# Mutating a nanobody against a Gordonia DUF2249 protein

Our target is a DUF2249 domain-containing protein from Gordonia.

Target sequence: MADIELDVREIPKPQRHPKIFGIFDDLSVGEALILVNDHDPIPLHGQFEDVRAGAYSWEYLVREPRDYRIRIGKTADVEPASPDAPAATHNPATAPESAQQLLGDN

Starting nanobody, numbered sequentially along the chain: QVQLQESGGGLVQAGGSLRLSCKASGITVSTNLMTWYRQAPGKERELVALILDNGPTGTVDSVKGRFTISRDNVQNTVYLEMNNLKPEDTAVYYCNAHDFKIGRKYWGQGTQVTVSS

Modelled complex:
Amino acid sequence: MADIELDVREIPKPQRHPKIFGIFDDLSVGEALILVNDHDPIPLHGQFEDVRAGAYSWEYLVREPRDYRIRIGKTADVEPASPDAPAATHNPATAPESAQQLLGDN
Amino acid sequence: QVQLQESGGGLVQAGGSLRLSCKASGITVSTNLMTWYRQAPGKERELVALILDNGPTGTVDSVKGRFTISRDNVQNTVYLEMNNLKPEDTAVYYCNAHDFKIGRKYWGQGTQVTVSS
Repeated sequence: MADIELDVREIPKPQRHPKIFGIFDDLSVGEALILVNDHDPIPLHGQFEDVRAGAYSWEYLVREPRDYRIRIGKTADVEPASPDAPAATHNPATAPESAQQLLGDN
Repeated sequence: QVQLQESGGGLVQAGGSLRLSCKASGITVSTNLMTWYRQAPGKERELVALILDNGPTGTVDSVKGRFTISRDNVQNTVYLEMNNLKPEDTAVYYCNAHDFKIGRKYWGQGTQVTVSS
């Protein structure tokens, strides 16, 4: 399965959580995001449990002072809830244009 | 109207290199998440590489060290530099733009990459 690595220290702090969730929501089940950070992202982990409970996995690949690498896997398609935005109108059975319209004709 | 146009695909021998381009109009590449996907015949489309609106990049393990995503904000174009190509890289490559502010995604028509052994 595809795991995509992202160094979140390159993302300004106010933007981190929305961008991480944006990427996570674009993943297919079985794919994962590997975060690279210099601190344990405890608040982010709490947000995943708040808004993606039952649909994600959280695994520390590296948990050392100033060196954290976390695999955040998508384990199920669930109602996407944004911490700050109304994303709850998403219906997996009528999935977004990208899921319904795999590009191969034009 | 939004358009993404991929180019730079073609036939190349294993070990060779290609650079794909995704020219955007109607959106700005520096305010969108820009992603390259690929789809081999009979397979599901898969993620290859992404670049965030503020610059950070990510690549999947299978192409890490071989593929590099980059962006030219003046040309409003995203690139995928592919080196050390292998037959398993054969696919149609698609450019995607995701505007997080409005939740819209846009797709290009794709460009064929064929890697012969």

Every structure and binding effect we discuss is computed, not measured.

## Round 1: N54I

We begin with N54I in the binder's CDR2, and predicted affinity rises sharply. The asparagine makes a hydrogen bond to target Q15. The isoleucine gives that up and nestles against target I11, Q15 and K19. Why would a greasy residue suit polar neighbours? Glutamine and lysine have hydrocarbon stems, and together with I11 these probably offer a nonpolar patch to cover. This variant becomes the reference, the design we build on and compare against.

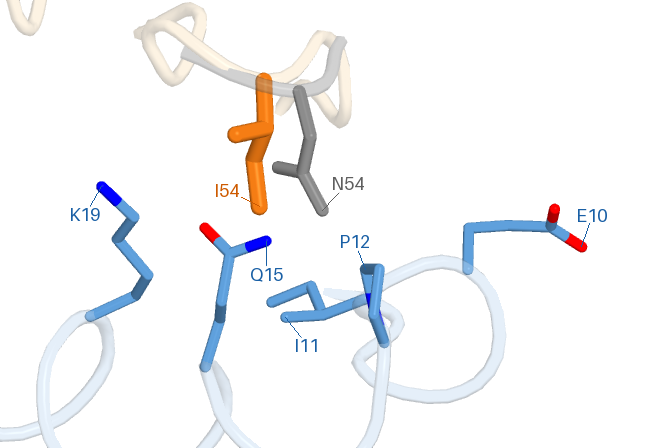
N54I, with the old side chain in gray, the new one in orange, and target E10, I11, P12, Q15 and K19 in blue. Here and below, any dashes link polar atoms that lie close in one sampled model; the text counts only contacts that most of the models share.

## Round 2: L52V+D53N+T57L+T59D

The CDR2 combination L52V+D53N+T57L+T59D is predicted to be very damaging. In the reference, L52 lies against target L6, I11, K19 and I23, and D53 forms a salt bridge with that same K19. T57 only grazes the target, while T59 shares a backbone hydrogen bond with target E5. The variant cannot be placed reliably, so lost packing and lost charge are only suspects.

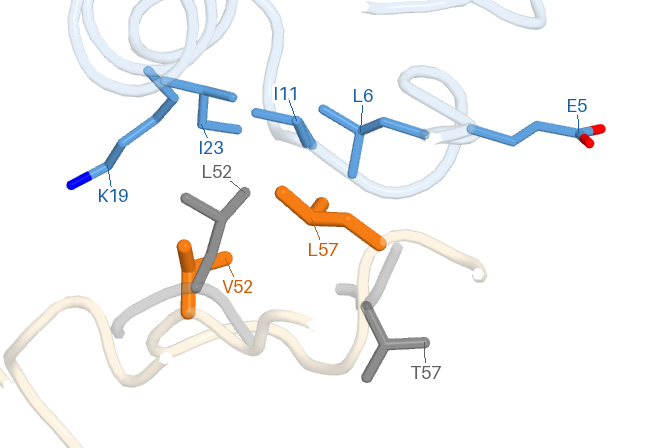
L52V and T57L overlaid on the reference pose, near target E5, L6, I11, K19 and I23.

## Round 3: D53N+T59W

With D53N+T59W, predicted affinity falls steeply. Asparagine lacks the charge that pairs with target K19, and tryptophan adds bulk where the binder's backbone meets target E5. Either could hurt, and we have no dependable model of the new contacts.

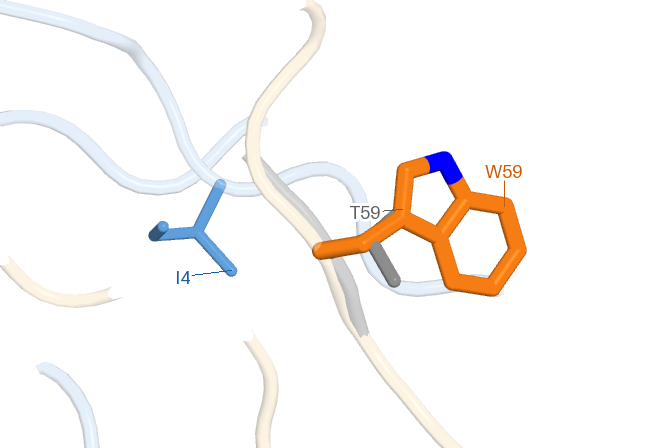
T59W beside target I4.

## Round 4: G58P+G103A

Next comes G58P+G103A, predicted to be very harmful. G58 in CDR2 just brushes target I4 and E5, whereas proline presses against both. Position 103, in CDR3, has no lasting contact either way. The binder moves, gaining contacts with target D7, P12 and G22, but its L52 and I54 both leave target I11, and I54 also leaves Q15. The new contacts apparently fail to repay the old ones.

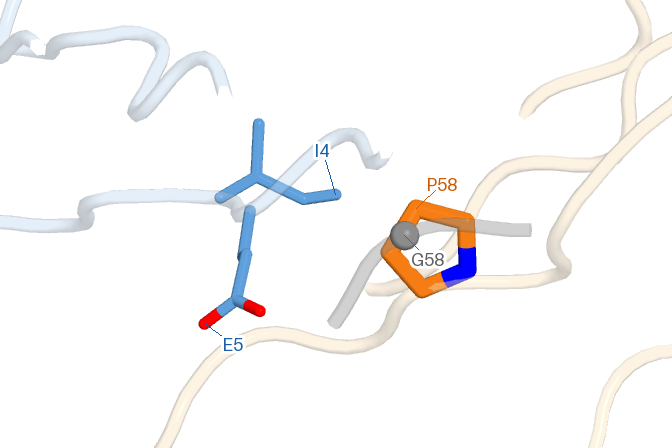
G58P next to target I4 and E5.

## Round 5: G58A

G58A on its own sends predicted affinity far down. The alanine rests on target I4, which glycine hardly reaches, so the contacts do not explain the loss.

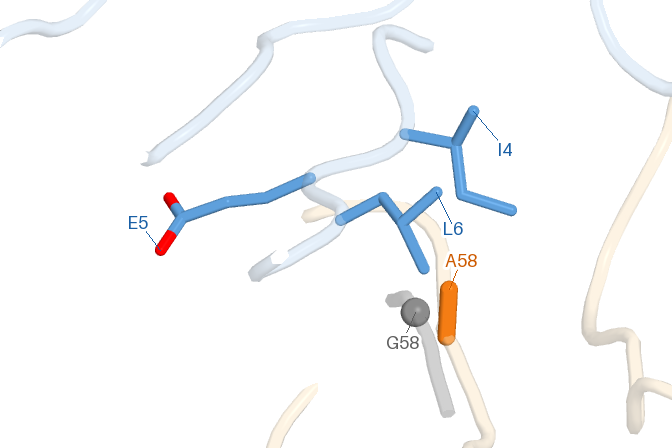
G58A with target I4, E5 and L6.

## Round 6: G58R+F100V

G58R+F100V is predicted to do severe damage, and no trustworthy complex emerges. Arginine may crowd the space beside target I4 and E5. Meanwhile, CDR3 loses the ring that covers K19 and G22 on the target's helix, a surface that valine may be too short to reach.

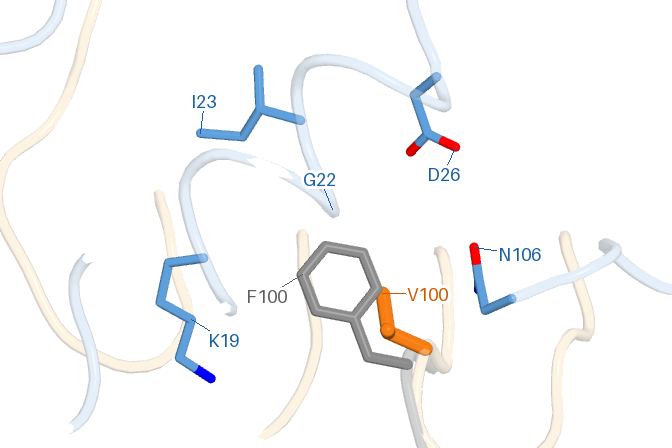
F100V superimposed on the reference pose, near target K19, G22, I23 and D26.

## Round 7: D53I

Now take D53I, for which predicted affinity drops heavily. The variant's placement is uncertain, but isoleucine cannot make the aspartate's salt bridge to target K19. Because this mutation comes alone, it is good reason to think the charge pair matters. Notice that the side chain that helps at binder position 54 hurts right next door.

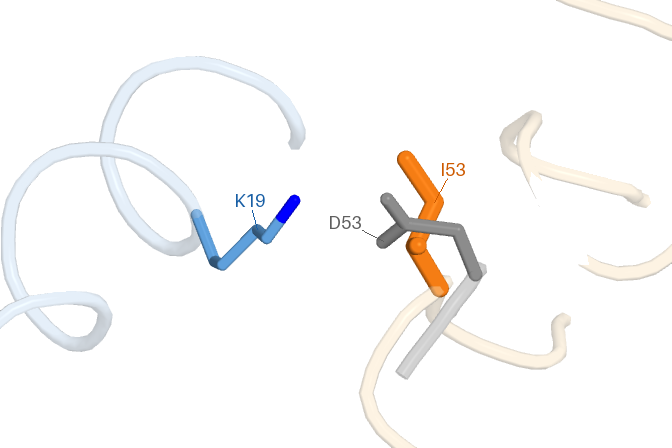
D53I laid onto the reference pose, beside target K19.

## Round 8: L52P+P56R

The prediction for L52P+P56R is strongly harmful, with no clear binding arrangement. Proline at 52 removes the leucine that reaches target L6, I11, K19 and I23, and it may distort CDR2. At 56, a compact ring lying on target E10 and I11 becomes a long, charged chain. Any attraction to E10 evidently does not rescue the pair.

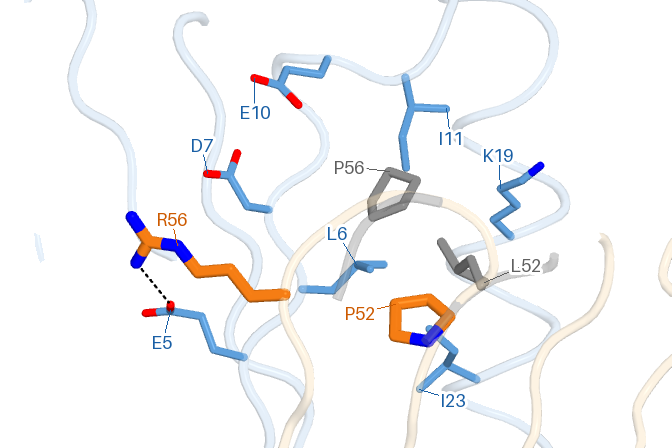
L52P and P56R among target L6, E10, I11, K19 and I23.

## Round 9: P56V+R104M

P56V+R104M is predicted to be advantageous. Valine sits on target E10 and I11 just as proline does, and CDR3 position 104 makes no consistent contact as arginine or methionine. Binder I54 even loses touch with target Q15. The contacts therefore leave the gain unexplained, and we cannot credit either mutation separately. Both enter the reference.

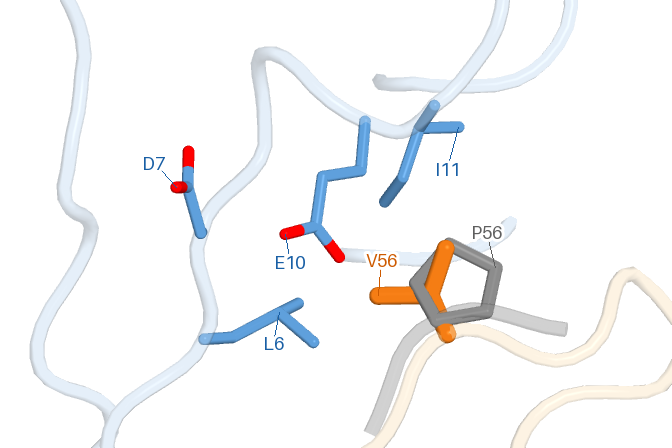
P56V near target L6, D7, E10 and I11.

## Round 10: L50I+L52I+D53E+G58L

Predicted affinity plunges with L50I+L52I+D53E+G58L, and the variant finds no convincing pose. Three of these mutations look conservative. Yet isoleucine branches earlier than leucine, which could spoil the fit of position 50 on target I4 and I23, or of 52 on target I11, K19 and I23. Glutamate lengthens the side chain that pairs with K19, and leucine at 58 adds bulk near target I4. We cannot separate these effects.

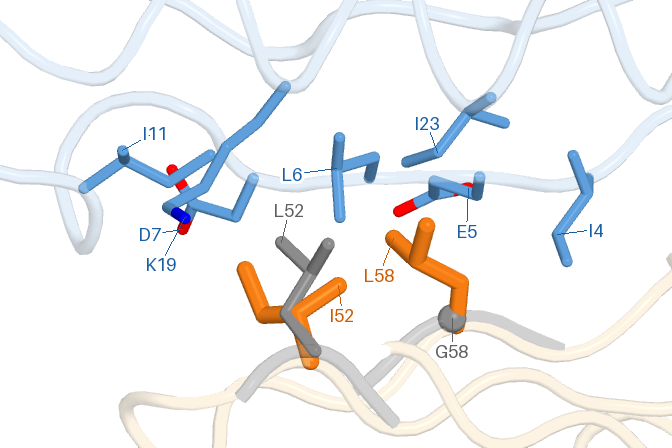
L52I and G58L overlaid on the reference pose, with target I4, E5, L6, I11, K19 and I23.

## Round 11: I54D

I54D is predicted to be highly damaging. The isoleucine leans on target I11 and K19, and the aspartate trades that for a salt bridge to K19. Binder L52 also loses its contact with I11. A new salt bridge sounds attractive, but here it seems to be worth less than the nonpolar cover it replaces.

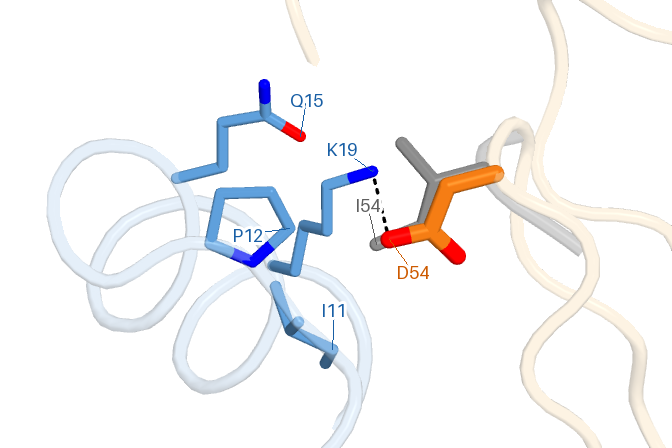
I54D with target I11, P12, Q15 and K19, the old binder laid onto the new pose.

## Round 12: L50Y+V56W+F100L+K105A

For L50Y+V56W+F100L+K105A, predicted affinity falls a long way. Large aromatic rings replace the aliphatic side chains at 50, facing target I4 and I23, and at 56, facing target E10 and I11. CDR3 gives up both its ring over target G22 and its salt bridge to target D26. Crowding and lost charge are plausible causes, though we lack a reliable structure to check.

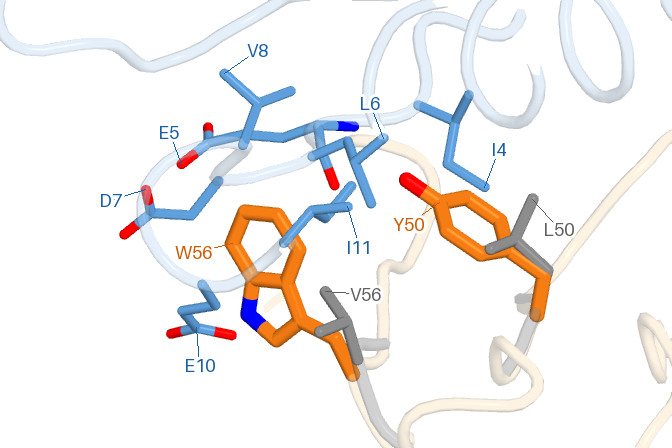
V56W and L50Y superimposed on the reference pose, near target I4, L6, D7, E10 and I11.

## Round 13: I54L

I54L, a swap between isomers, is predicted to be very harmful. Leucine keeps target I11 but exchanges K19 for P12. Elsewhere, binder F100 picks up target K19 and binder D61 moves away from the like charge of target E5, yet neither compensates. Position 54 appears to need a particular shape as well as a nonpolar surface.

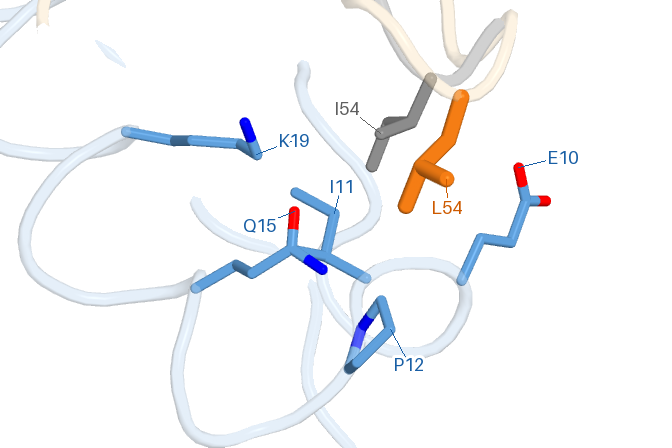
I54L among target E10, I11, P12, Q15 and K19.

## Round 14: L50V+F100T

L50V+F100T brings a large fall in predicted affinity. Valine at 50 still meets target I4 but no longer reaches I23. Threonine at 100 loses the ring's hold on target G22, and binder I54 comes away from target K19. All three lost partners lie on the same helix, which suggests that the shorter side chains leave it poorly covered.

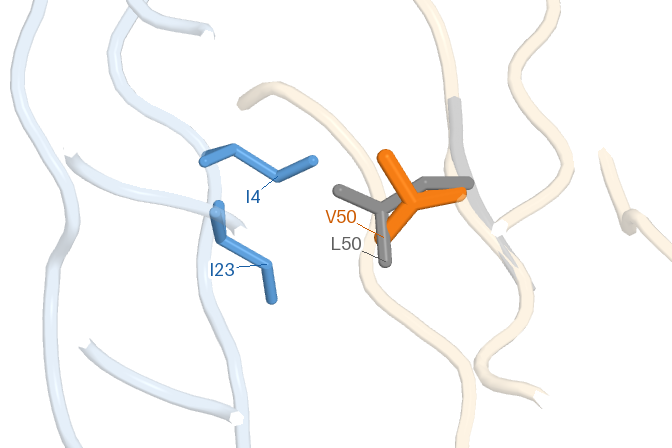
L50V with target I4 and I23.

## Round 15: I54V+T59L

I54V+T59L is predicted to be tolerated, with essentially no change. The binder shifts, and valine touches target P12 where isoleucine touches I11 and K19. Both branch at the beta carbon, which may be the feature that position 54 prefers. Leucine at 59 preserves the hydrogen bond to target E5, which uses only backbone atoms. With no gain, we keep the existing reference.

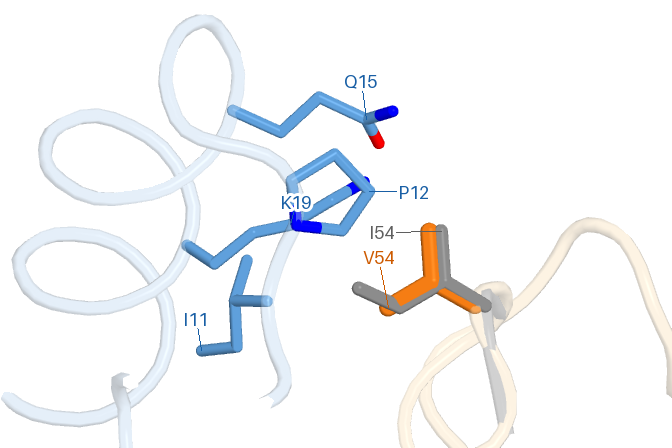
I54V near target I11, P12, Q15 and K19, the old binder overlaid on the new pose.

## Round 16: G58A+F100L+K105H+Y106L

With G58A+F100L+K105H+Y106L, predicted affinity rises. The binder settles into a different position, where A58 lies against target I4 and L6 and binder T59 loses its backbone bond to target E5. L100 covers target K19 and G22, whereas the phenylalanine covers only G22. H105 replaces the salt bridge to target D26 with a hydrogen bond, and position 106 has no stable contact before or after.

Remember that G58A alone is predicted to be very damaging. Its effect may depend on the shifted pose, or the other mutations may outweigh it. All four join the reference.

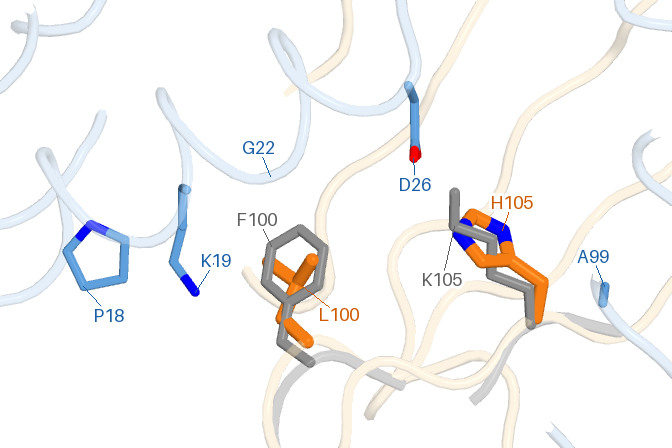
F100L and K105H near target P18, K19, G22 and D26, the old binder laid onto the new pose.

## Round 17: L52G

L52G is predicted to be severely harmful. Glycine deletes the side chain that spans target I11, K19 and I23, and the binder no longer has a well-defined place on the target. This leucine probably anchors the interface, although added backbone flexibility could also contribute to the loss.

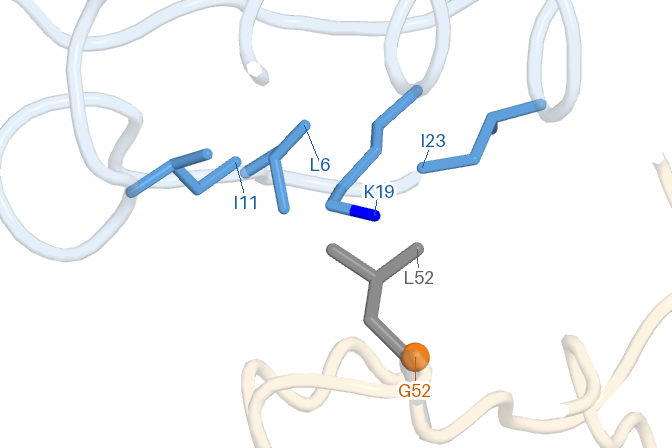
L52G overlaid on the reference pose, with target L6, I11, K19 and I23.

## Round 18: L100P

Predicted affinity falls with L100P. Leucine rests on target K19 and G22, while proline makes no persistent contact. The binder shifts and its T59 regains the backbone bond to target E5, but that seems too little to make up for uncovering the helix. We keep the leucine.

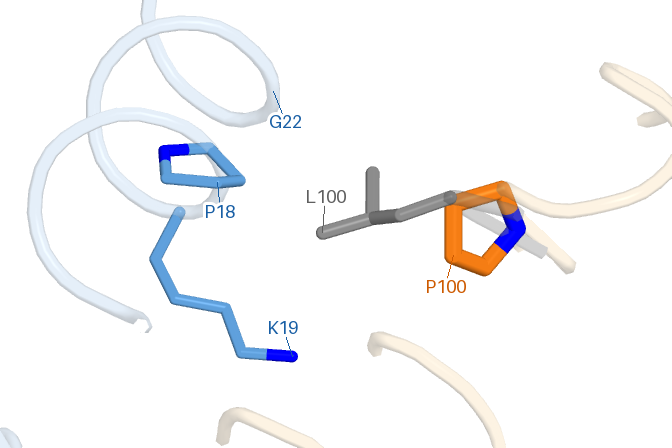
L100P beside target P18, K19 and G22.

## What this target wants from a binder

The best design is the one from round 16, carrying N54I+P56V+G58A+F100L+R104M+K105H+Y106L. Its predicted affinity is far above that of the starting nanobody, and its interface is modelled with confidence.

Final sequence: QVQLQESGGGLVQAGGSLRLSCKASGITVSTNLMTWYRQAPGKERELVALILDIGVTATVDSVKGRFTISRDNVQNTVYLEMNNLKPEDTAVYYCNAHDLKIGMHLWGQGTQVTVSS

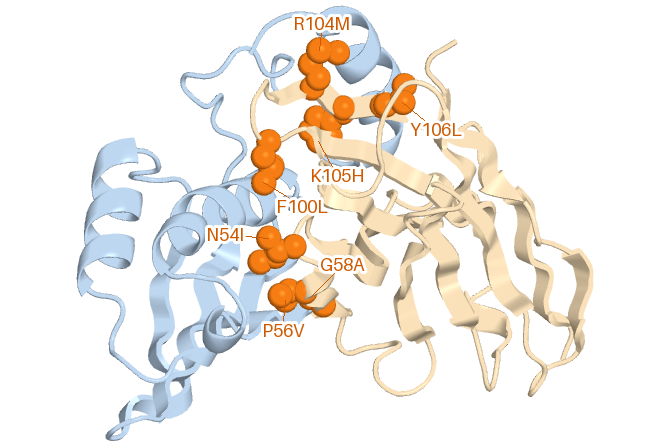
The final complex, with the target in pale blue, the binder in pale orange and side chains that differ from the start as orange spheres.

So what do the predictions favor? At the centre, they favor aliphatic CDR2 side chains of the appropriate shape. Leucine at 50 spans target I4 and I23, and leucine at 52 covers target I11, K19 and I23. A nonpolar, beta-branched residue suits 54, and a compact one at 56 sits on target E10. Among these, aspartate at 53 pairs with target K19, and every variant that replaces it fares far worse.

Around that centre, the framework's L47 and V60 cover target I4, D61 bonds backbone to backbone with target D3, and K64 pairs with target E5, though no round tests these positions. In CDR3, the predictions favor a sizeable nonpolar residue at 100 over target K19 and G22, while polar residues at 98 and 105 engage target D26.

They argue against shortening binder positions 50, 52 or 100, and against aspartate or leucine at 54. At 58, they discourage proline and bulky residues, and even alanine appears in an improved design only alongside other mutations.